Designing a minibinder for a bacterial 2-hydroxyacyl-CoA dehydratase

The target is a bacterial 2-hydroxyacyl-CoA dehydratase: MNKKIGFTCAYTPVPLIEAAGFSPYRIFPDSKAPDHAGHLLHDNLCPHVKKVLDRALADDLPDLEGMVFINSCDAMRRLADAWQETRPDDKIILIDLPSGISRLSLDFLSKEYERLCKTLFKWNNKSFSFQKVTDKIDTWNRLSASVKKIEKTMSRDYFPGMASGLQHIINTAATDSTDKALSMAQNKIEPEGSDKKGLAPVFVFGNLLFDPMVFDLFEEWNVHVSGSDFCTTSRFITPVDTKAGDNIFRSLAVSYFDQTSCARTMDTAKPGSIAQRIATQAKKSNAKGVIGFTLKFCDPYLARVPMIRQALQKESIPFLMLEGDCTKGSMGQQQTRIEAFTEMLGV

The starting minibinder is: SFEELFEKVEELFDNEEFRNVFLHNFGLLLKYKFGIKEDAWKIKEKLLKLYEKDKEKLFEFIREMLEKGNFKEFIEFMEELVKEYQQ

Predicted structure:
């Protein structure tokens, strides 16, 4: 059984973790522990980082050889600082994610990924192997292709349990292995014996959605999740174009940085790019409506809501914006508004 | 010219977003081209404190470091950033 490397952010290249001989372990903010993080992050406004730290403080994590943090936003940087203070003996690496998308930013990110790779091999007492990196990228790309086929099927038709099943596959890649996730994806999602008509196709986006059971709740509330944009769903399985740069680390940087940007890392000099992406993806997924989820006080989507609404209005796509995380324990308070929204769409 | 470009950068530094993007990438430049063994965001925080205390000293430091080498890609970044924020 391989030693585990913890991480939190979708900008973390899982193929590098696996090439070094580790298993990935993405730490989701699903803590049931007491609020110990409130004493260390009391001025923070992001409940997700508090929950991740709560898991560490409550010993709610497997044994980790090290932690990889991506400085993608203030919340992630504060999490890394708090981790160093409370767990000073843990192996930690913080990867600086450059602000903005430019040729210079790609150069710097390439160097940060090279540093990450060398550090991971050193942590496992192994010599760097280009072949192992290439092999793990190939497996990752095969998984990405299988995930995209499943997403395309979901964009066309509703199949009960398919969205939840897809999230199980993605979570397996995040917390176990790419090989296992690929095997699950290749066993193909078979439709059940009936196709439940009357579910509204809806594109969903927001900060985090990782619990497969939330997709089951959407189905109970007559939502067909035809597409999504979360760093724990569509943006996590980023294919790597090994020909995008003049070396493998540049290719990783291009692939992770150019293809999908989260709201927390978007350059403010490019206003409207998130709104255009959401509108384009909603149309591509055949969505009849869009539901967005924000967190109070620390959610970059909140500042972009007017532009997102405007872009969707231009496409005549109804938009429901909700406050709350996408966890099983929190979704119940959204039920009435979501069901009312789907009734409006279904007529 | 560089002098004209740098004057535009100085004028835009009152914009908090411009300032943060510039200093983070300058911190990465210091880390990778000048060998400073520090996380770029920590370098940025120190430079922000200097900006608040004495912004002319900050600009003098940036100019001095950029004159120490040929940083064509960083100059191109500066040009792109200025263009984006001048609307």
């Amino acid at each position: 059984m391989n030693k585990k490397i913890g991480f939190t952010c979708a900008y973390t290249p899982v193929p590098l973790i696996e090439a070094a001989g580790f298993s990935p372990y993405r730490i989701f903010p699903d803590s049931k522990a007491p609020d110990h993080a409130g004493h260390l992050l009391h001025d923070n406004l992001c409940p997700h980082v508090k929950k991740v730290l709560d898991r560490a403080l409550a010993d709610d994590l497997p044994d980790l050889e090290g932690m990889v943090f991506i400085n993608s936003c203030d919340a992630m940087r504060r999490l890394a600082d708090a981790w160093q203070e409370t767990r000073p003996d843990d192996k930690i690496i913080l990867i600086d994610l450059p602000s903005g998308i430019s040729r210079l930013s790609l150069d710097f990110l390439s160097k940060e990924y090279e540093r990450l790779c060398k550090t991971l091999f050193k942590w496992n007492n192994k010599s760097f192997s280009f072949q192992k990196v290439t092999d793990k990228i190939d497996t990752w790309n095969r998984l990405s292709a299988s995930v995209k086929k499943i997403e395309k099927t979901m964009s066309r038709d509703y199949f009960p349990g398919m969205a939840s099943g897809l999230q199980h596959i993605i979570n397996t890649a995040a917390t176990d292995s790419t090989d296992k996730a690929l095997s699950m994806a290749q066993n193909k999602i078979e439709p059940e014996g009936s196709d439940k008509k009357g579910l509204a196709p809806v594109f969903v986006f927001g900060n985090l959605l990782f619990d497969p059971m939330v997709f089951d709740l959407f189905e109970e509330w007559n939502v067909h999740v035809s597409g999504s944009d979360f760093c724990t769903t569509s943006r996590f399985i980023t294919p790597v174009d090994t020909k995008a740069g003049d070396n493998i680390f540049r290719s990783l940087a291009v692939s992770y940085f150019d293809q999908t940007s989260c709201a927390r890392t978007m350059d403010t000099a490019k206003p409207g790019s998130i709104a255009q992406r959401i509108a384009t993806q909603a149309k591509k997924s055949n969505a009849k409506g869009v539901i967005g989820f924000t967190l109070k006080f620390c959610d970059p989507y909140l500042a972009r809501v007017p532009m997102i609404r405007q872009a969707l209005q231009k496409e005549s796509i109804p938009f429901l914006m909700l406050e709350g995380d996408c966890t099983k324990g929190s979704m119940g308070q959204q039920q009435t508004r979501i069901e009312a929204f789907t009734e409006m769409l279904g007529v | 010219s560089f002098e004209e470009l740098f004057e535009k950068v100085e004028e835009l530094f009152d914009n908090e977003e411009f300032r943060n993007v510039f200093l983070h990438n300058f911190g990465l430049l210091l880390k990778y081209k000048f060998g400073i063994k520090e996380d770029a965001w920590k370098i940025k925080e120190k430079l922000l404190k200097l900006y608040e205390k004495d912004k002319e000293k900050l600009f003098e430091f940036i100019r001095e470091m950029l004159e120490k080498g040929n940083f064509k890609e960083f100059i191109e970044f500066m040009e792109e950033l200025v263009k984006e924020y001048q609307q």

All structures and binding effects described here are computed, not measured.

The first variant combines p.Leu29Phe, p.Lys31Tyr and p.Tyr85Phe. In the binder, Leu29 rests against target Phe108, Lys31 forms salt bridges with target Asp96 and Glu112, and Tyr85 grazes target Thr268. Does this variant hold the target any differently?

Yes, it is predicted to lose some hold. It has no reliable bound model, so the cause is uncertain, although tyrosine cannot make the lysine's salt bridges. The starting design remains the reference, the best design so far and the basis for the next variant.

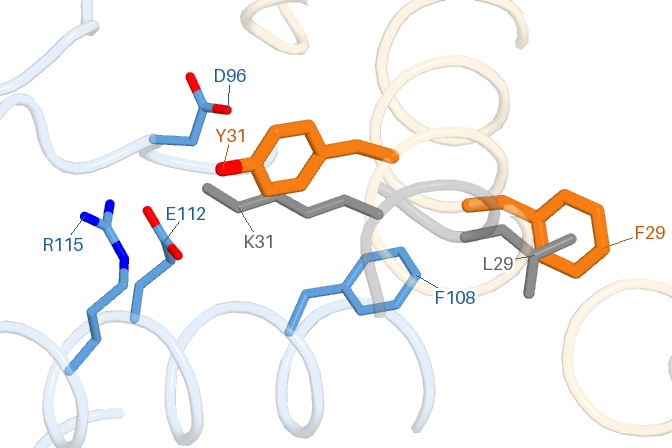
Binder replacements p.Lys31Tyr and p.Leu29Phe, with old side chains gray, new ones orange, and target Asp96, Phe108, Glu112 and Arg115 blue. The close-ups each come from a single predicted structure, whose polar contacts are dashed; the text counts only contacts that most of the models share.

Next come p.Tyr32Ile, p.Asp39Glu and p.Trp41Glu. Binder Tyr32 lies against target Phe108, Lys111 and Glu112, hydrogen bonding to the last. Binder Asp39 sits near target Asp96, and Trp41 covers target Asn71, Arg77, Asp81 and Leu94. What is the expected affinity change?

A large decrease. No dependable complex emerges. Removing two aromatic side chains probably costs much of the packing, but their separate effects are unknown.

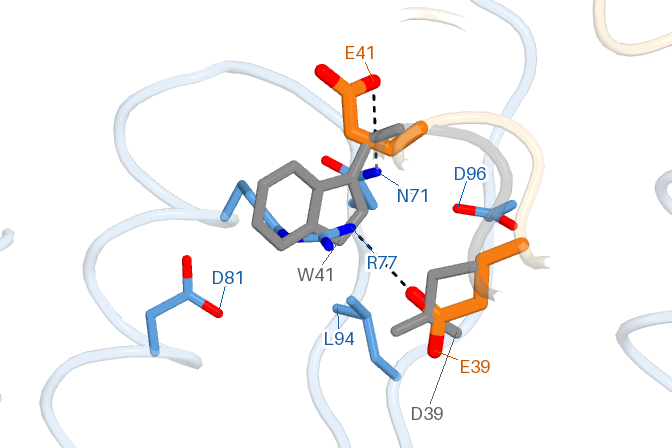
Binder p.Trp41Glu and p.Asp39Glu with target Asn71, Arg77, Asp81, Leu94 and Asp96.

Is binding gained or reduced with p.Ala40Ser, p.Glu76Met and p.Phe77Met? Binder Ala40 touches target Asp96 and hydrogen bonds to it through the backbone. In the binder's fifth helix, Glu76 pairs with target Arg103 and Phe77 meets target Leu104.

Reduced, according to the prediction. The binder's placement is uncertain, so the lost charge pair and aromatic ring are only possible explanations.

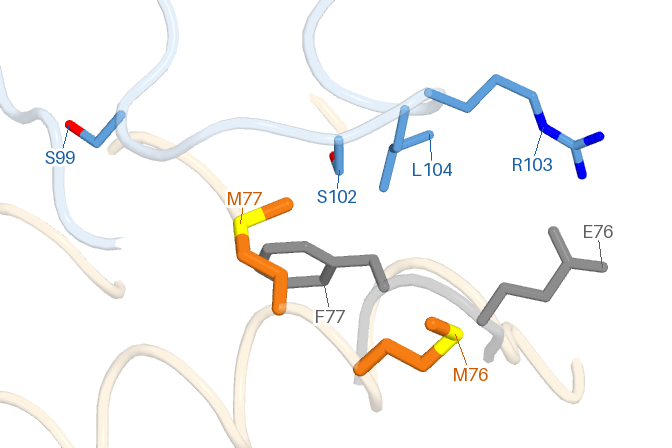
Binder p.Phe77Met and p.Glu76Met with target Ser99, Ser102, Arg103 and Leu104.

Is the variant with p.Glu17Lys, p.His24Asn and p.Asn70Glu worse at binding than the reference? In the binder's second helix, His24 hydrogen bonds to target Ser99, while Glu17, like the loop residue Asn70, makes no lasting contact.

No, it is predicted to be better. Binder Lys17 forms a salt bridge with target Asp267, and Asn24 fits against target Pro98 and Ser99, bonding to the latter's backbone. Binder Glu70 has no steady partner. Target Asp96 gains a hydrogen bond from the backbone of binder Trp41 but loses its contacts with binder Leu28 and Lys31. The new charge pair or the smaller amide's fit could explain the gain, though neither is tested alone. All three replacements enter the reference.

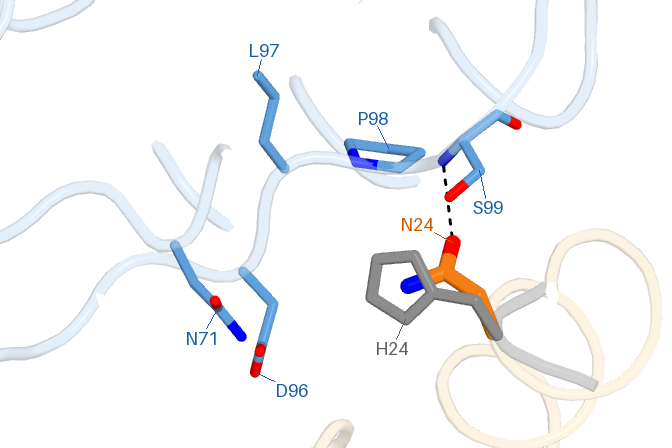
Binder p.His24Asn with target Asp96, Leu97, Pro98 and Ser99.

Does binding rise after p.Tyr32Asp, which replaces the binder ring lying against target Phe108, Lys111 and Glu112?

No, predicted binding falls sharply. There is no trustworthy bound structure, but aspartate is probably too short to reproduce the ring's packing, and it would bring negative charge toward target Glu112.

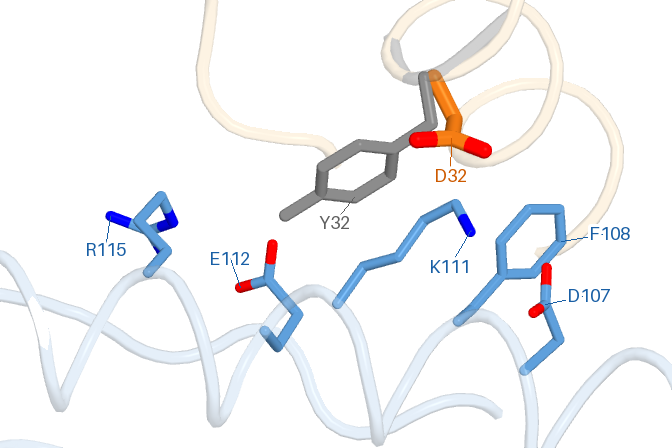
Binder p.Tyr32Asp, laid onto the earlier design's pose, with target Phe108, Lys111 and Glu112.

If we swap in p.Lys31Glu, p.Ala40Lys and p.Glu84Gly, does the binder's hold change? Its Lys31 pairs with target Glu112 near target Arg115, its Ala40 sits on target Asp96, and its Glu84 touches target Ala269.

Yes, the computed hold is far weaker. The binder cannot be placed with confidence. Charge reversal opposite target Glu112, crowding at binder position 40 and a helix loosened by glycine could each contribute.

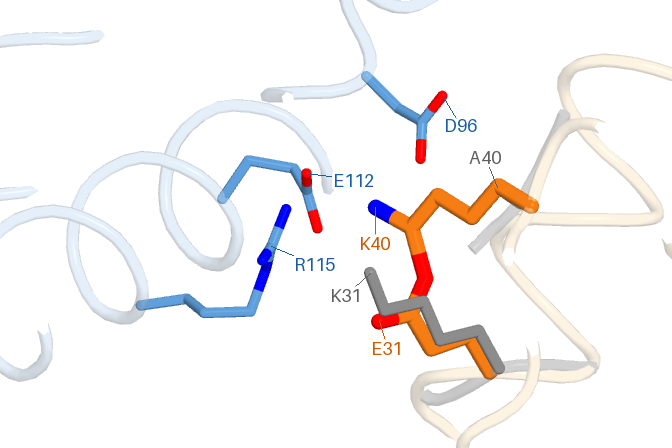
Binder p.Ala40Lys and p.Lys31Glu, laid onto the earlier design's pose, with target Asp96, Glu112 and Arg115.

What affinity change is expected from p.Tyr32Arg, p.Glu45Met and p.Tyr85Trp? Binder Tyr32 still spans target Phe108, Lys111 and Glu112, Glu45 forms a salt bridge with target Arg77, and Tyr85 just brushes target Thr268.

A steep decrease. New contacts cannot be assigned reliably. Losing binder Tyr32 is a plausible cause, though the vanished salt bridge or the bulkier tryptophan may also matter.

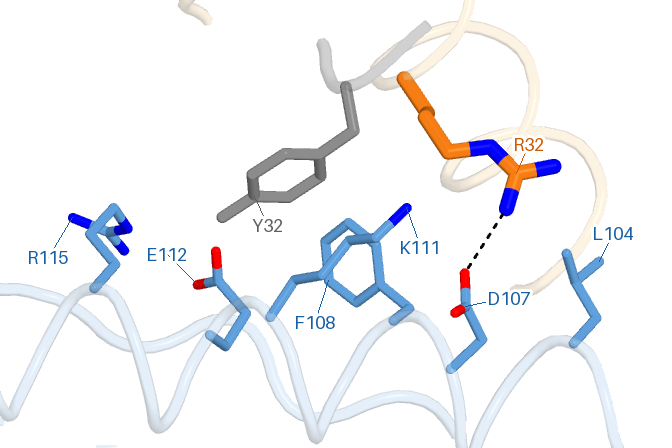
Binder p.Tyr32Arg with target Asp107, Phe108, Lys111, Glu112 and Arg115.

The replacements p.Leu28Met, p.Leu29Glu and p.Lys31Ser all lie in the binder's second helix. Both leucines touch target Phe108, Leu28 also meets target Pro98, and Lys31 pairs with target Glu112. Is binding gained or reduced?

Greatly reduced, in the prediction, with no clear bound arrangement. Putting a charge beside a nonpolar ring while removing a salt bridge may be responsible.

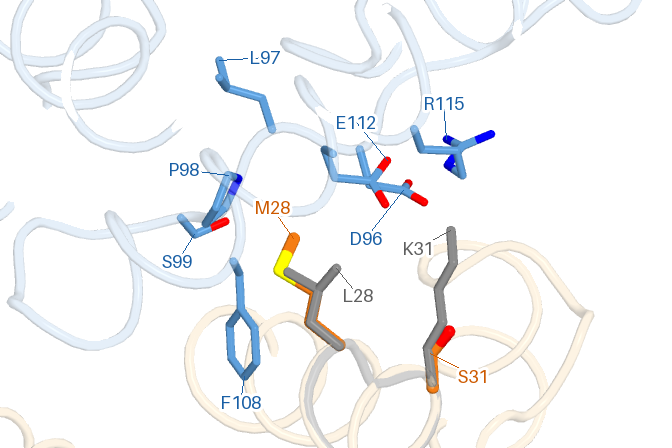
Binder p.Leu28Met and p.Lys31Ser, laid onto the earlier design's pose, with target Pro98, Phe108 and Glu112.

Does p.Ala40Glu bind less well than the reference? This small residue in the binder's third helix nestles against target Asp96 and offers it a backbone hydrogen bond.

Yes, its modelled binding is worse. Glutamate keeps both contacts but sets its negative charge beside that of target Asp96. That aspartate regains contact with binder Leu28 and Lys31 and loses its bond to the backbone of binder Trp41. Repulsion and the lost bond probably outweigh the recovered contacts.

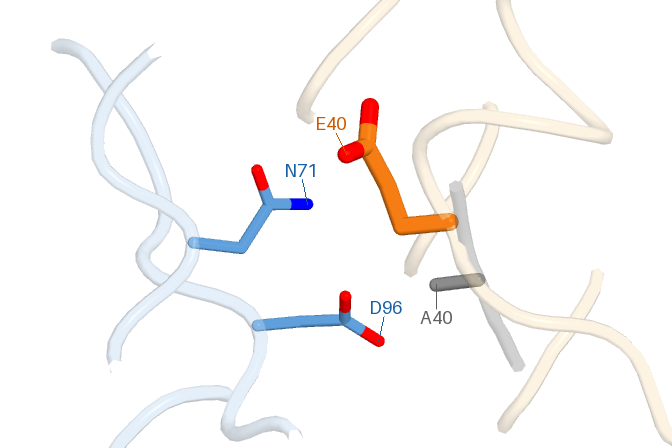
Binder p.Ala40Glu with target Asn71 and Asp96.

Does binding rise after p.Val21Asn, where valine in the binder's second helix simply leans on target Ser99?

Yes, it is predicted to rise greatly. Binder Asn21 keeps that contact and adds hydrogen bonding to the serine through both backbone and side chain, which may suit this polar target loop. Elsewhere, binder Asn25 settles against target Ser99, Leu28 reaches target Glu112 and Lys33 pairs with target Asp107, while binder Asn24 loses its contact with target Pro98 and its bond to the Ser99 backbone. The gain may therefore reflect a wider adjustment too. This variant becomes the reference.

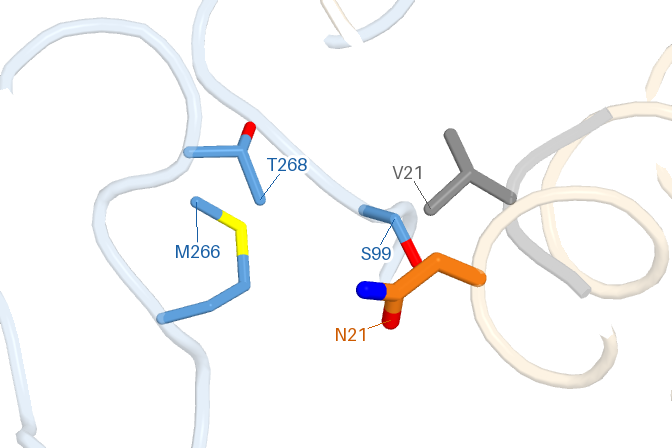
Binder p.Val21Asn with target Ser99, Met266 and Thr268.

If we introduce p.Glu67Lys, at a site in the binder's fourth helix with no persistent target contact, is the hold any different?

Not really; it is computed to be about the same. The lysine finds no partner either, which probably explains why the charge reversal matters little, although binder Phe77 picks up contact with target Leu104. The replacement is not kept.

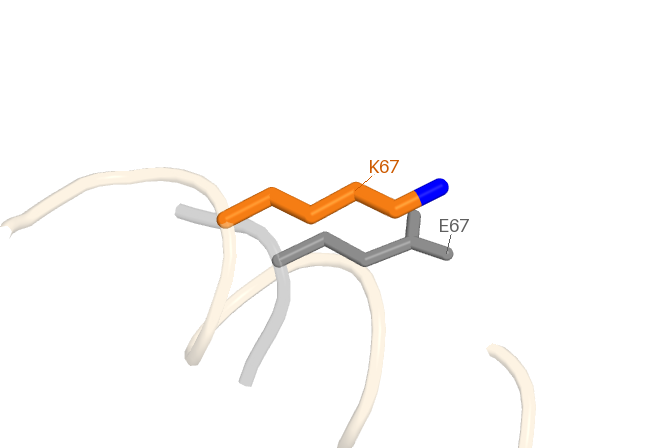
Binder p.Glu67Lys, with no target residue near enough to draw.

What is the expected affinity change for p.Tyr32Arg alone? The binder's tyrosine still contacts target Phe108 and Lys111 and hydrogen bonds to target Glu112.

A large decrease, with no convincing bound model. Arginine could in principle pair with target Glu112, but it would also approach the positive Lys111 and Arg115 on that helix. Since aspartate alone also fares badly, as does isoleucine in combination, the site probably depends on tyrosine's ring, its hydroxyl or both.

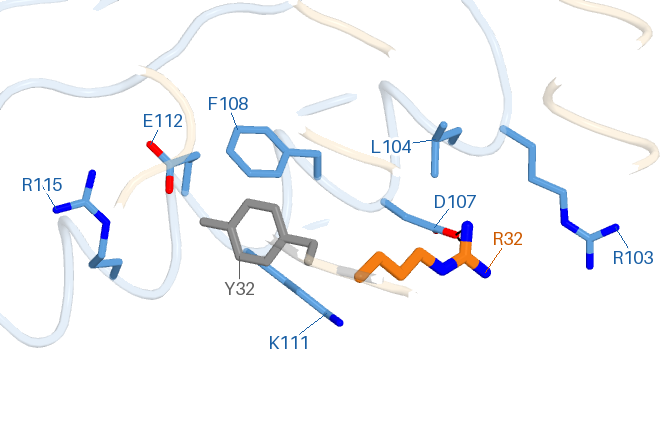
Binder p.Tyr32Arg with target Leu104, Asp107, Phe108, Lys111, Glu112 and Arg115.

Is binding gained or reduced with p.Asn25Gln? Binder Asn25 touches target Ser99 and hydrogen bonds to its backbone.

Neither; predicted binding is essentially unchanged. Glutamine preserves those interactions, reaches target Phe108 and bonds to target Ser105. The added contacts bring no clear benefit, suggesting that either amide serves. The reference keeps Asn25.

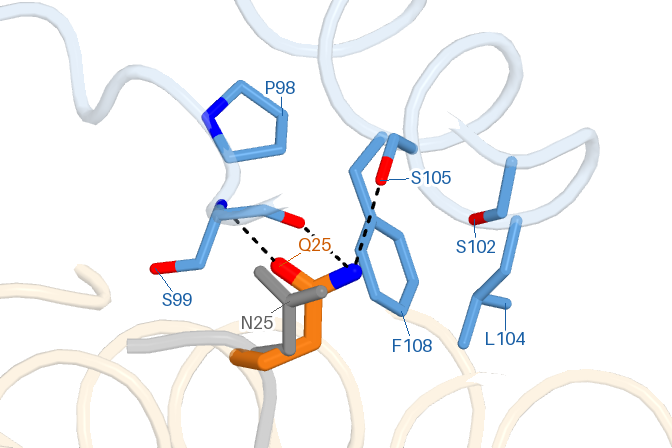
Binder p.Asn25Gln with target Pro98, Ser99, Ser105 and Phe108.

Is the variant with p.Asn21Ile, p.Leu28Phe and p.Met65Lys worse at binding than the reference? Binder Asn21 hydrogen bonds to target Ser99, Leu28 lies against target Pro98, Phe108 and Glu112, and Met65 has no stable target contact.

No, it is predicted to be better, and it becomes the reference. Binder Phe28 keeps the leucine's partners and extends to target Asp96 and Leu97. Binder Ile21 touches target Ser99 without hydrogen bonding, but binder Asn24 recovers its bond to that serine's backbone and its contact with target Pro98. Binder Lys65 has no steady partner, Tyr32 leaves target Phe108, and Lys33 loses its salt bridge. The broader ring may fill the interface more fully, but no replacement can take sole credit, and isoleucine is not shown to beat asparagine.

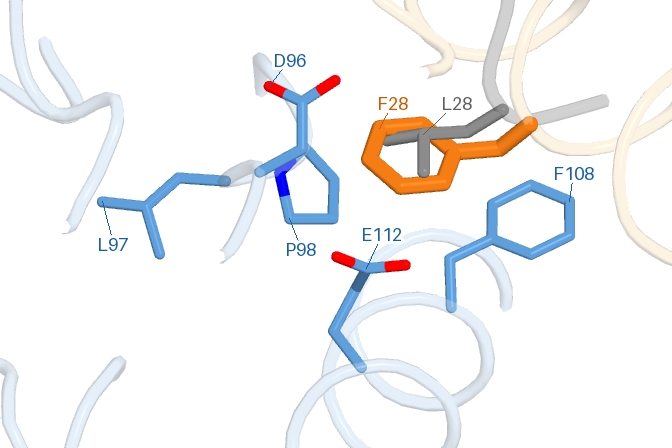
Binder p.Leu28Phe with target Asp96, Leu97, Pro98, Phe108 and Glu112.

Which design comes out best overall?

This last variant does, with predicted binding far better than that of the starting design. Relative to the start, it carries p.Glu17Lys, p.Val21Ile, p.His24Asn, p.Leu28Phe, p.Met65Lys and p.Asn70Glu.

Its sequence is: SFEELFEKVEELFDNEKFRNIFLNNFGFLLKYKFGIKEDAWKIKEKLLKLYEKDKEKLFEFIREKLEKGEFKEFIEFMEELVKEYQQ

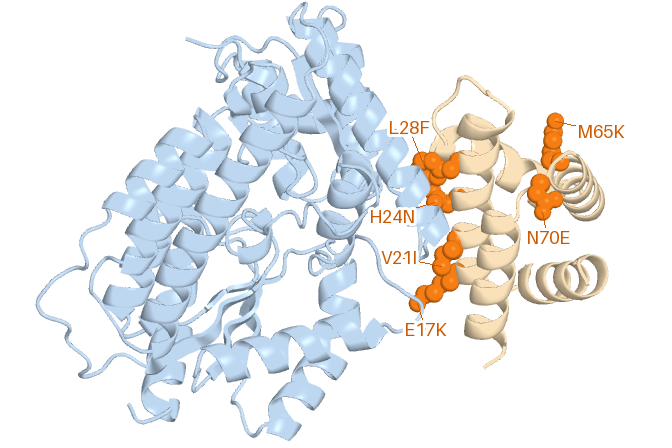
The final complex, with the target pale blue, the binder pale orange and side chains that differ from the start as orange spheres.

What does this target want from a binder?

The predictions favor a second helix that spans the target's Pro98–Ser99 loop and the helix bearing Phe108, Lys111 and Glu112. On the binder, that means tyrosine at 32, the best-supported requirement, and a large nonpolar residue such as phenylalanine at 28. Asparagine at 24 and either amide at 25 supply hydrogen bonds to the target loop. At binder position 21, asparagine is strongly favored over valine, while isoleucine is supported only alongside other replacements.

The favored designs also keep binder Lys31 opposite target Glu112, a small Ala40 and a broad Trp41 with their backbones bonded to target Asp96, and Phe74 and Phe77 by target Leu104, although most of these are never tested singly. The predictions argue against a charged residue at binder position 32 or an acidic one at 40 and, less directly, against acids at 29, 31 and 41.